Researcher: This site on a short-chain dehydrogenase from leotiomyceta poses a mixed chemical problem: a strand's backbone needs hydrogen-bond partners, while nonpolar side chains around it need cover from water.

The target is MSIPSPIVLILGAGPNIGQSVARAFAAKGYRTALTSRKATEANNSANEIYIEADFTDPSSVVNAFSKVKSELGMPPSVVVYNAAGANLNPPDDPLALALSNFERSLTINATSAFVAAQQATLGFAKLPDTASRTFIYTGNILNTNFVIPPLMDLGVGKSAMSHVVQASAGAYGGKGFK

The starting 74-residue minibinder is SEEEELFKYIYKNLNSILSMSKVFLIHKNEDEVKIVREAEEEYSGIPEEKFEKIIKLIKKNPDKFIKILEEKLN

A model of the two together, with the target as the first chain:
Amino acid sequence: MSIPSPIVLILGAGPNIGQSVARAFAAKGYRTALTSRKATEANNSANEIYIEADFTDPSSVVNAFSKVKSELGMPPSVVVYNAAGANLNPPDDPLALALSNFERSLTINATSAFVAAQQATLGFAKLPDTASRTFIYTGNILNTNFVIPPLMDLGVGKSAMSHVVQASAGAYGGKGFK
Amino acid sequence: SEEEELFKYIYKNLNSILSMSKVFLIHKNEDEVKIVREAEEEYSGIPEEKFEKIIKLIKKNPDKFIKILEEKLN
């Protein structure tokens, strides 16, 4: 009995780095699911699907996982969360950032990323024992105790998800989740 | 100086530098992380060792990096 080709889900597949990541996984035999704000199903194939998503709304993440299951027949074994949002804040007054912009940034960088990790681990439990079970959050220098005041809101979200990922590594490592 | 040339490079390549990831895993398995990093390196044209030098320079002189952000992103 053959095992179906594994799936990578790339959340926040911009035309640049996200598509480069998708191509790299496809070269390793993965089927790919890519999200963007303007995706259409007209470009879908048996091995590559496109999903419309807006990560200012965390329910978009749940929908993306549902579409992978319905369109490709199984949960993703690799999930890459690549979406990010940021505001450029005054360096001498970063707390002038409007609350709505702070919340939007936090939703994209942390809340929706948390939902993605949650959905990934739920799907990992349903995969064959041989599957990679890997969740990847794309961070930057701001999640390493390095603070740049004009990018304060981006740094908050990146730091929050660094903590989530570290806690998850502790909790799920014994189950073979990656 | 070498630092001045590297800051000029940072200015020119700011979007790529901000996009490059330091990847986090639930479990220590580097195969999938390596795929992502190789894709980023291929797209950006910035080798990992040069990226590490850039990060060290930004940490050493954050005010100059902040000026670059203000000039580029306004």

Modeller: Structures and outcomes alike are computed here, with no assay behind them. The binder pairs a strand with the target's and lays helices on either side. Edited positions are always the binder's, and the residues they touch are the target's.

Researcher: Take F24->Q, L25->V and E32->I. F24 pairs with Y137's backbone and touches N143 and V165; L25 touches I136; E32 meets F25 and T134 and hydrogen-bonds to S132. What is the net effect?

Modeller: A predicted gain in binding, so all three stay. Q24 keeps the pairing and hydrogen-bonds to S162, V25 still meets I136, and I32 adds V78. Isoleucine plausibly suits that nonpolar patch better than a carboxylate, though no edit is isolated.

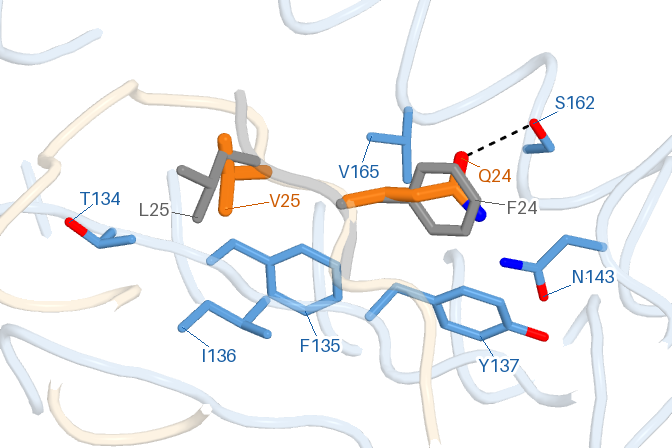
F24->Q and L25->V near target I136, Y137 and S162, with old side chains gray, new ones orange and target residues blue. The close-ups each come from a single predicted structure, whose polar contacts are dashed; the discussion ignores those that don't recur across predictions.

Researcher: Does the best design so far bind better with V25->I and A39->V? V25 touches I136; A39 touches V21 and makes a backbone hydrogen bond to S20.

Modeller: No, predicted binding is worse, so both are dropped. I25 leaves I136, and V39 touches S20 and V21 without the hydrogen bond. Either site may lack room.

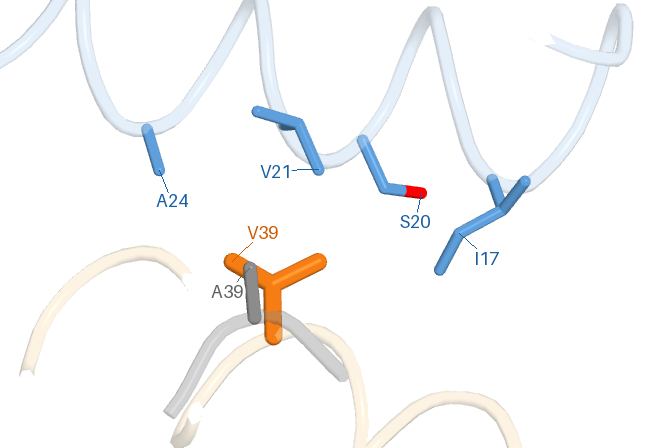
A39->V near target I17, S20, V21 and A24.

Researcher: Do S21->K, H27->V and I66->V strengthen binding? S21 touches T138 and G139; H27, R133 and G176; I66, P91, I148 and P150.

Modeller: No, modelled binding weakens. K21 sits near target K158, V27 loses G176, and V66 loses I148. Charge repulsion and thinner packing could both contribute.

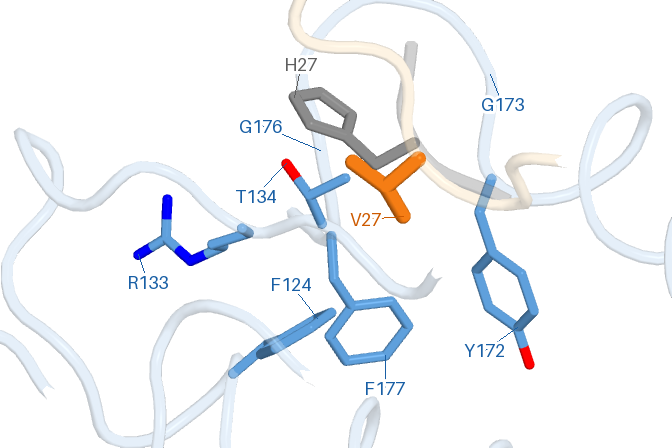
H27->V near target R133, G176 and F177.

Researcher: Characterise S21->N, I35->A and K59->I. S21 meets T138 and G139, I35 rests against A24, F25 and K28, and K59 against F146.

Modeller: Predicted binding is impaired. This mutant cannot be placed reliably on the target, so contacts cannot explain the loss.

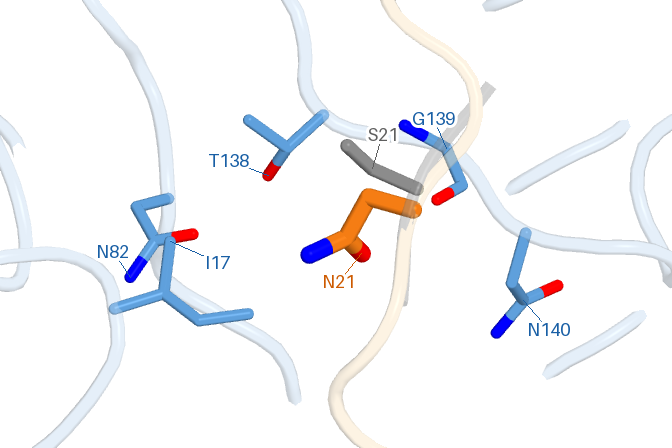
S21->N near target T138, G139 and N140.

Researcher: Are M20->G and L69->F tolerated? Loop residue M20 has no consistent partner; helical L69 touches L151.

Modeller: No, predicted affinity falls. G20 grazes G139 and N140, and F69 loses L151. Glycine may loosen the loop, or the ring may fit poorly.

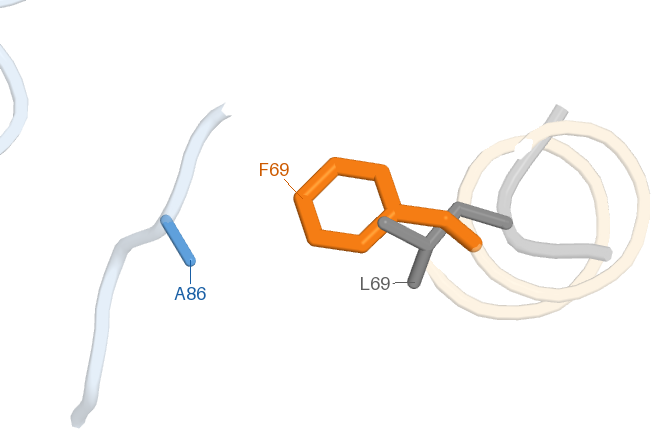
L69->F near target A86, with the old binder overlaid on the new pose.

Researcher: True or false: M20->Q alone, replacing that same unengaged methionine, strengthens binding.

Modeller: False; computed binding weakens. Q20 only brushes N140. Methionine is preferred here, but the contacts do not show why.

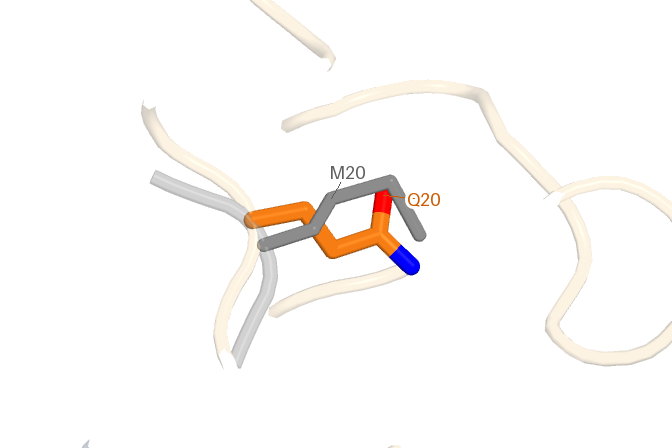
M20->Q, with no target residue near enough to draw.

Researcher: E70, on the binder's fourth helix, touches P91. What is the net effect of E70->M?

Modeller: A predicted gain, and the edit is kept. M70 reaches L88 and P150 as well as P91, and binder N29 gains a hydrogen bond to S132. A flexible nonpolar chain probably covers this leucine and proline patch better than charged glutamate.

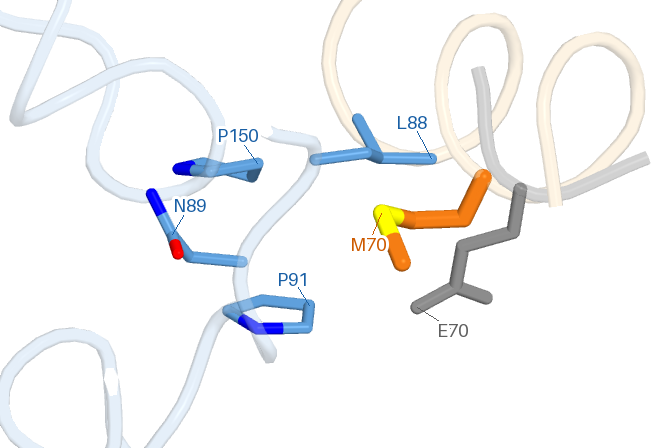
E70->M near target L88, P91 and P150.

Researcher: Is binding better with K22->P, Q24->F, H27->R and Y43->A? K22 skims the region around G139; Q24's side chain meets S162 and V165; H27, R133 and F177; Y43, N16 and I17.

Modeller: No, it is predicted to be about the same, so none is adopted. P22 bonds to G139's backbone and F24 packs more widely, but R27 faces the positive R133 and A43 loses the hydrogen bond to N16. Gains and losses may cancel.

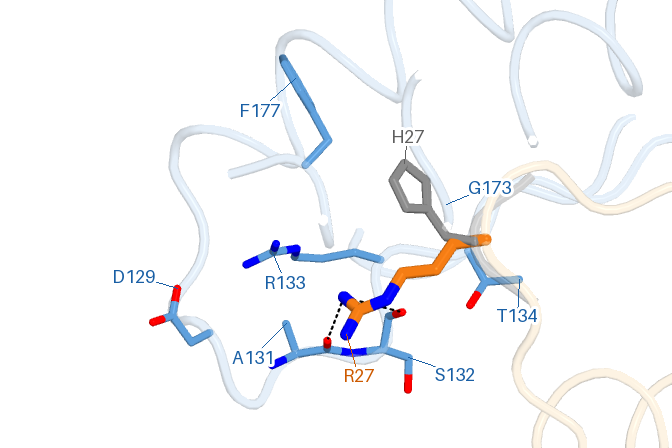
H27->R near target S132, R133 and F177.

Researcher: Do I32->L, A39->I, E42->M and F51->L strengthen binding? I32 touches F25, V78, S132 and T134, and A39 meets S20 and V21. E42 just grazes S20, as F51 does I141.

Modeller: No, predicted binding is far weaker. L32 retains only F25, I39 loses the bond to S20, and M42 and L51 find no lasting partner. Binder I35 and E40 also lose contacts, suggesting that the second helix sits less well.

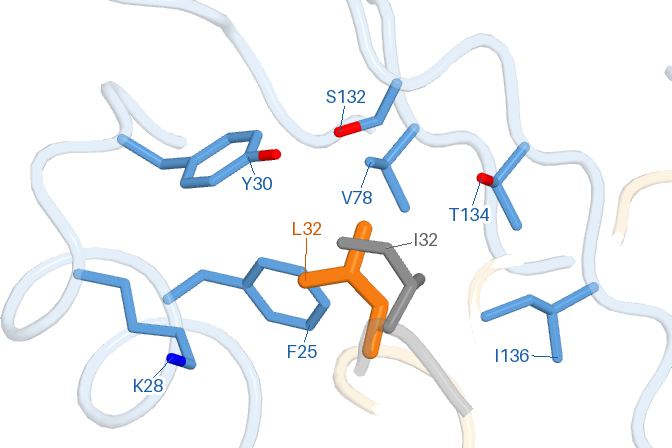
I32->L near target F25, V78 and T134.

Researcher: Characterise N15->P, Q24->Y, H27->F and I32->E. N15 has no regular contact; Q24 hydrogen-bonds to S162; H27 touches R133 and F177; I32 covers the F25 and V78 patch.

Modeller: Modelled binding is impaired, although Y24 bonds to N143's backbone, F27 reaches F124, F135 and Y172, and E32 bonds to Y30, S132 and T134. Burying a charge, or putting proline in the first helix, may outweigh those additions.

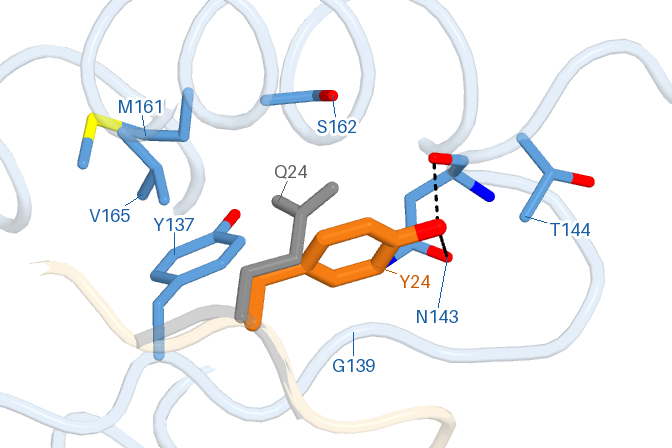
Q24->Y near target Y137, N143 and V165.

Researcher: Are K22->P, V23->L and N29->S tolerated? K22 lies loosely by G139, V23 touches I136, and N29 hydrogen-bonds to S132.

Modeller: No, affinity is predicted to drop. P22 bonds to G139 and L23 adds T138, but S29 loses the S132 bond, which may be the cost.

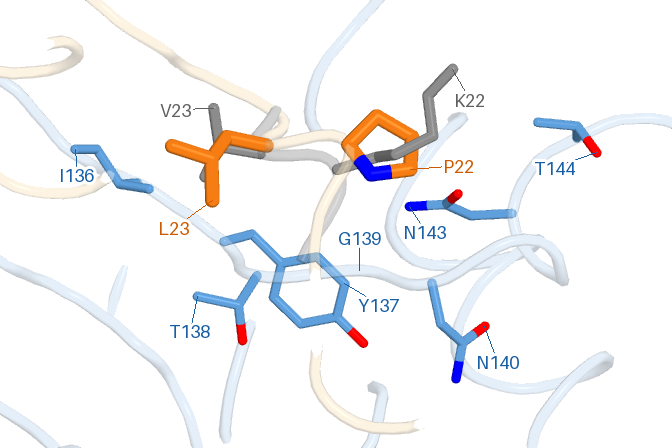
K22->P and V23->L near target I136, T138 and G139.

Researcher: True or false: H27->W, K28->P and Y43->A strengthen binding. H27 touches R133 and F177, binder K28 has no stable partner, and Y43 meets N16 and I17.

Modeller: True, predicted binding improves, and all three carry forward. W27 lies against T121, F124, R133 and Y172, hydrogen-bonding to T121 and, through backbone, to T134. P28 meets G174, and A43 keeps I17. Tryptophan's broad ring and polar NH plausibly suit this pocket, though proline may also help by stiffening the loop.

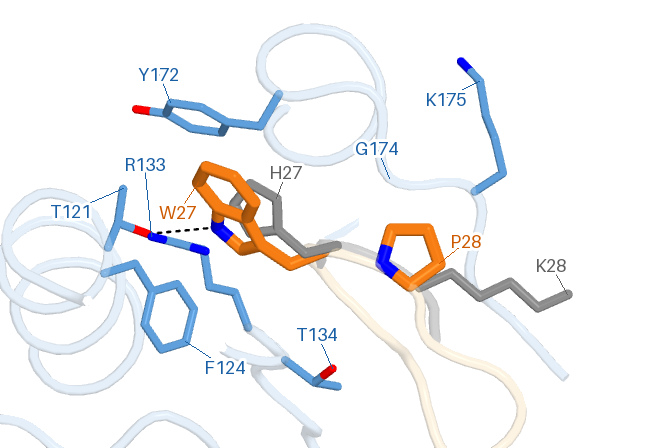
H27->W and K28->P near target T121, F124, Y172 and G174.

Researcher: What is the net effect of K22->P, W27->R and E40->R? K22 now bonds to G139's backbone, W27 occupies that pocket, and E40 brushes I17 and T138.

Modeller: A predicted loss in binding. P22 adds N140 and R40 rests on I17, but R27 gives up T121, F124 and Y172 while sitting beside R133. Lost aromatic packing and like charges are the likely causes.

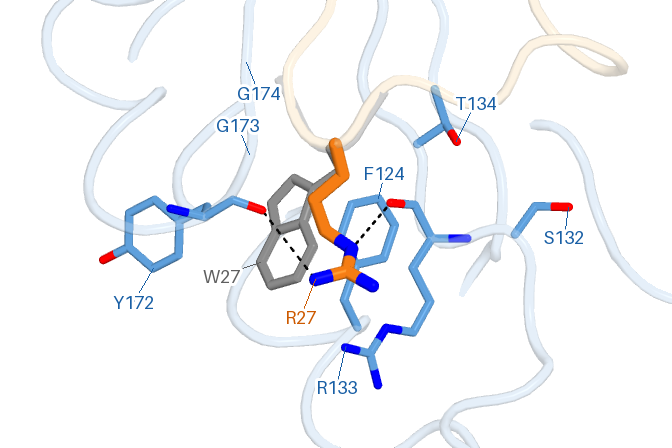
W27->R near target F124, R133 and Y172.

Researcher: Is binding better with S21->G, V23->L, Q24->F and E40->R? S21 touches T138; V23, I136; Q24's side chain, S162 and V165. E40 still only brushes I17 and T138.

Modeller: Yes, predicted binding is better, making this the best design so far. G21 grazes G139 and N140, L23 adds T138, F24 spreads over Y137, G139, N143, S162 and V165, and R40 bonds to G139's backbone. Fuller packing along the strand may help, but both glutamine and phenylalanine at 24 appear in improved mutants, so credit is uncertain.

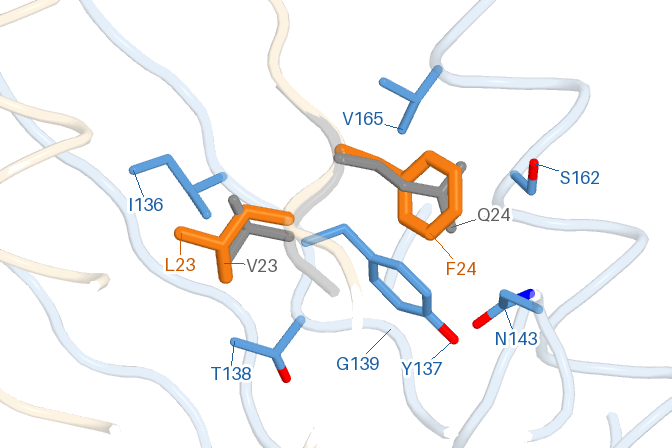
Q24->F and V23->L near target I136, Y137, T138 and V165.

Researcher: Do K22->P and K64->R strengthen binding? K22 bonds to G139's backbone; K64 has no persistent contact.

Modeller: Yes, modelled binding strengthens, and both stay. P22 keeps that bond and touches N143 and F177, while R64 remains unengaged. Binder L23 and V25 gain backbone bonds to target K178 and G176. Proline may shape the strand for this extra pairing, but its earlier mutants do not improve, so any benefit seems to depend on context.

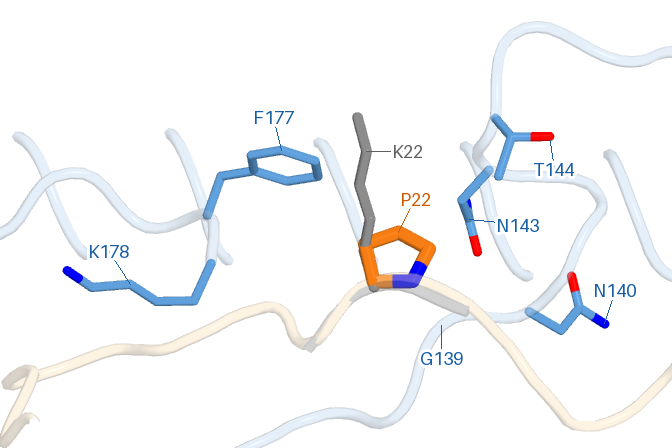
K22->P near target G139, N143, F177 and K178.

Researcher: Which design is best overall?

Modeller: That mutant, with a confidently modelled interface and far better predicted binding than the start: SEEEELFKYIYKNLNSILSMGPLFVIWPNEDIVKIVREAREEASGIPEEKFEKIIKLIKKNPDRFIKILMEKLN

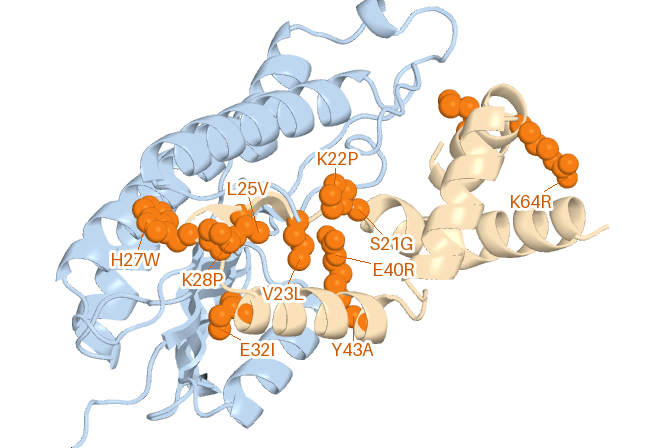
The final complex, target pale blue and binder pale orange, with side chains that differ from the start as orange spheres.

Researcher: What does this target want from a binder?

Modeller: The predictions favor a nonpolar stretch at binder positions 22 to 26, paired by backbone with target F135, Y137 and G139 and also with G176 and K178. They favor tryptophan at 27 against target F124 and Y172, isoleucine at 32 against F25 and V78, and small alanine at 39 beside S20. On the binder's fourth helix, I66, L69 and M70 cover the target's leucine and proline surface. Only the preferences for methionine at 20 and 70 rest on single edits. More tentatively, the predictions advise against bulk at 39, glutamate or leucine at 32, and positive charge beside target R133 or K158.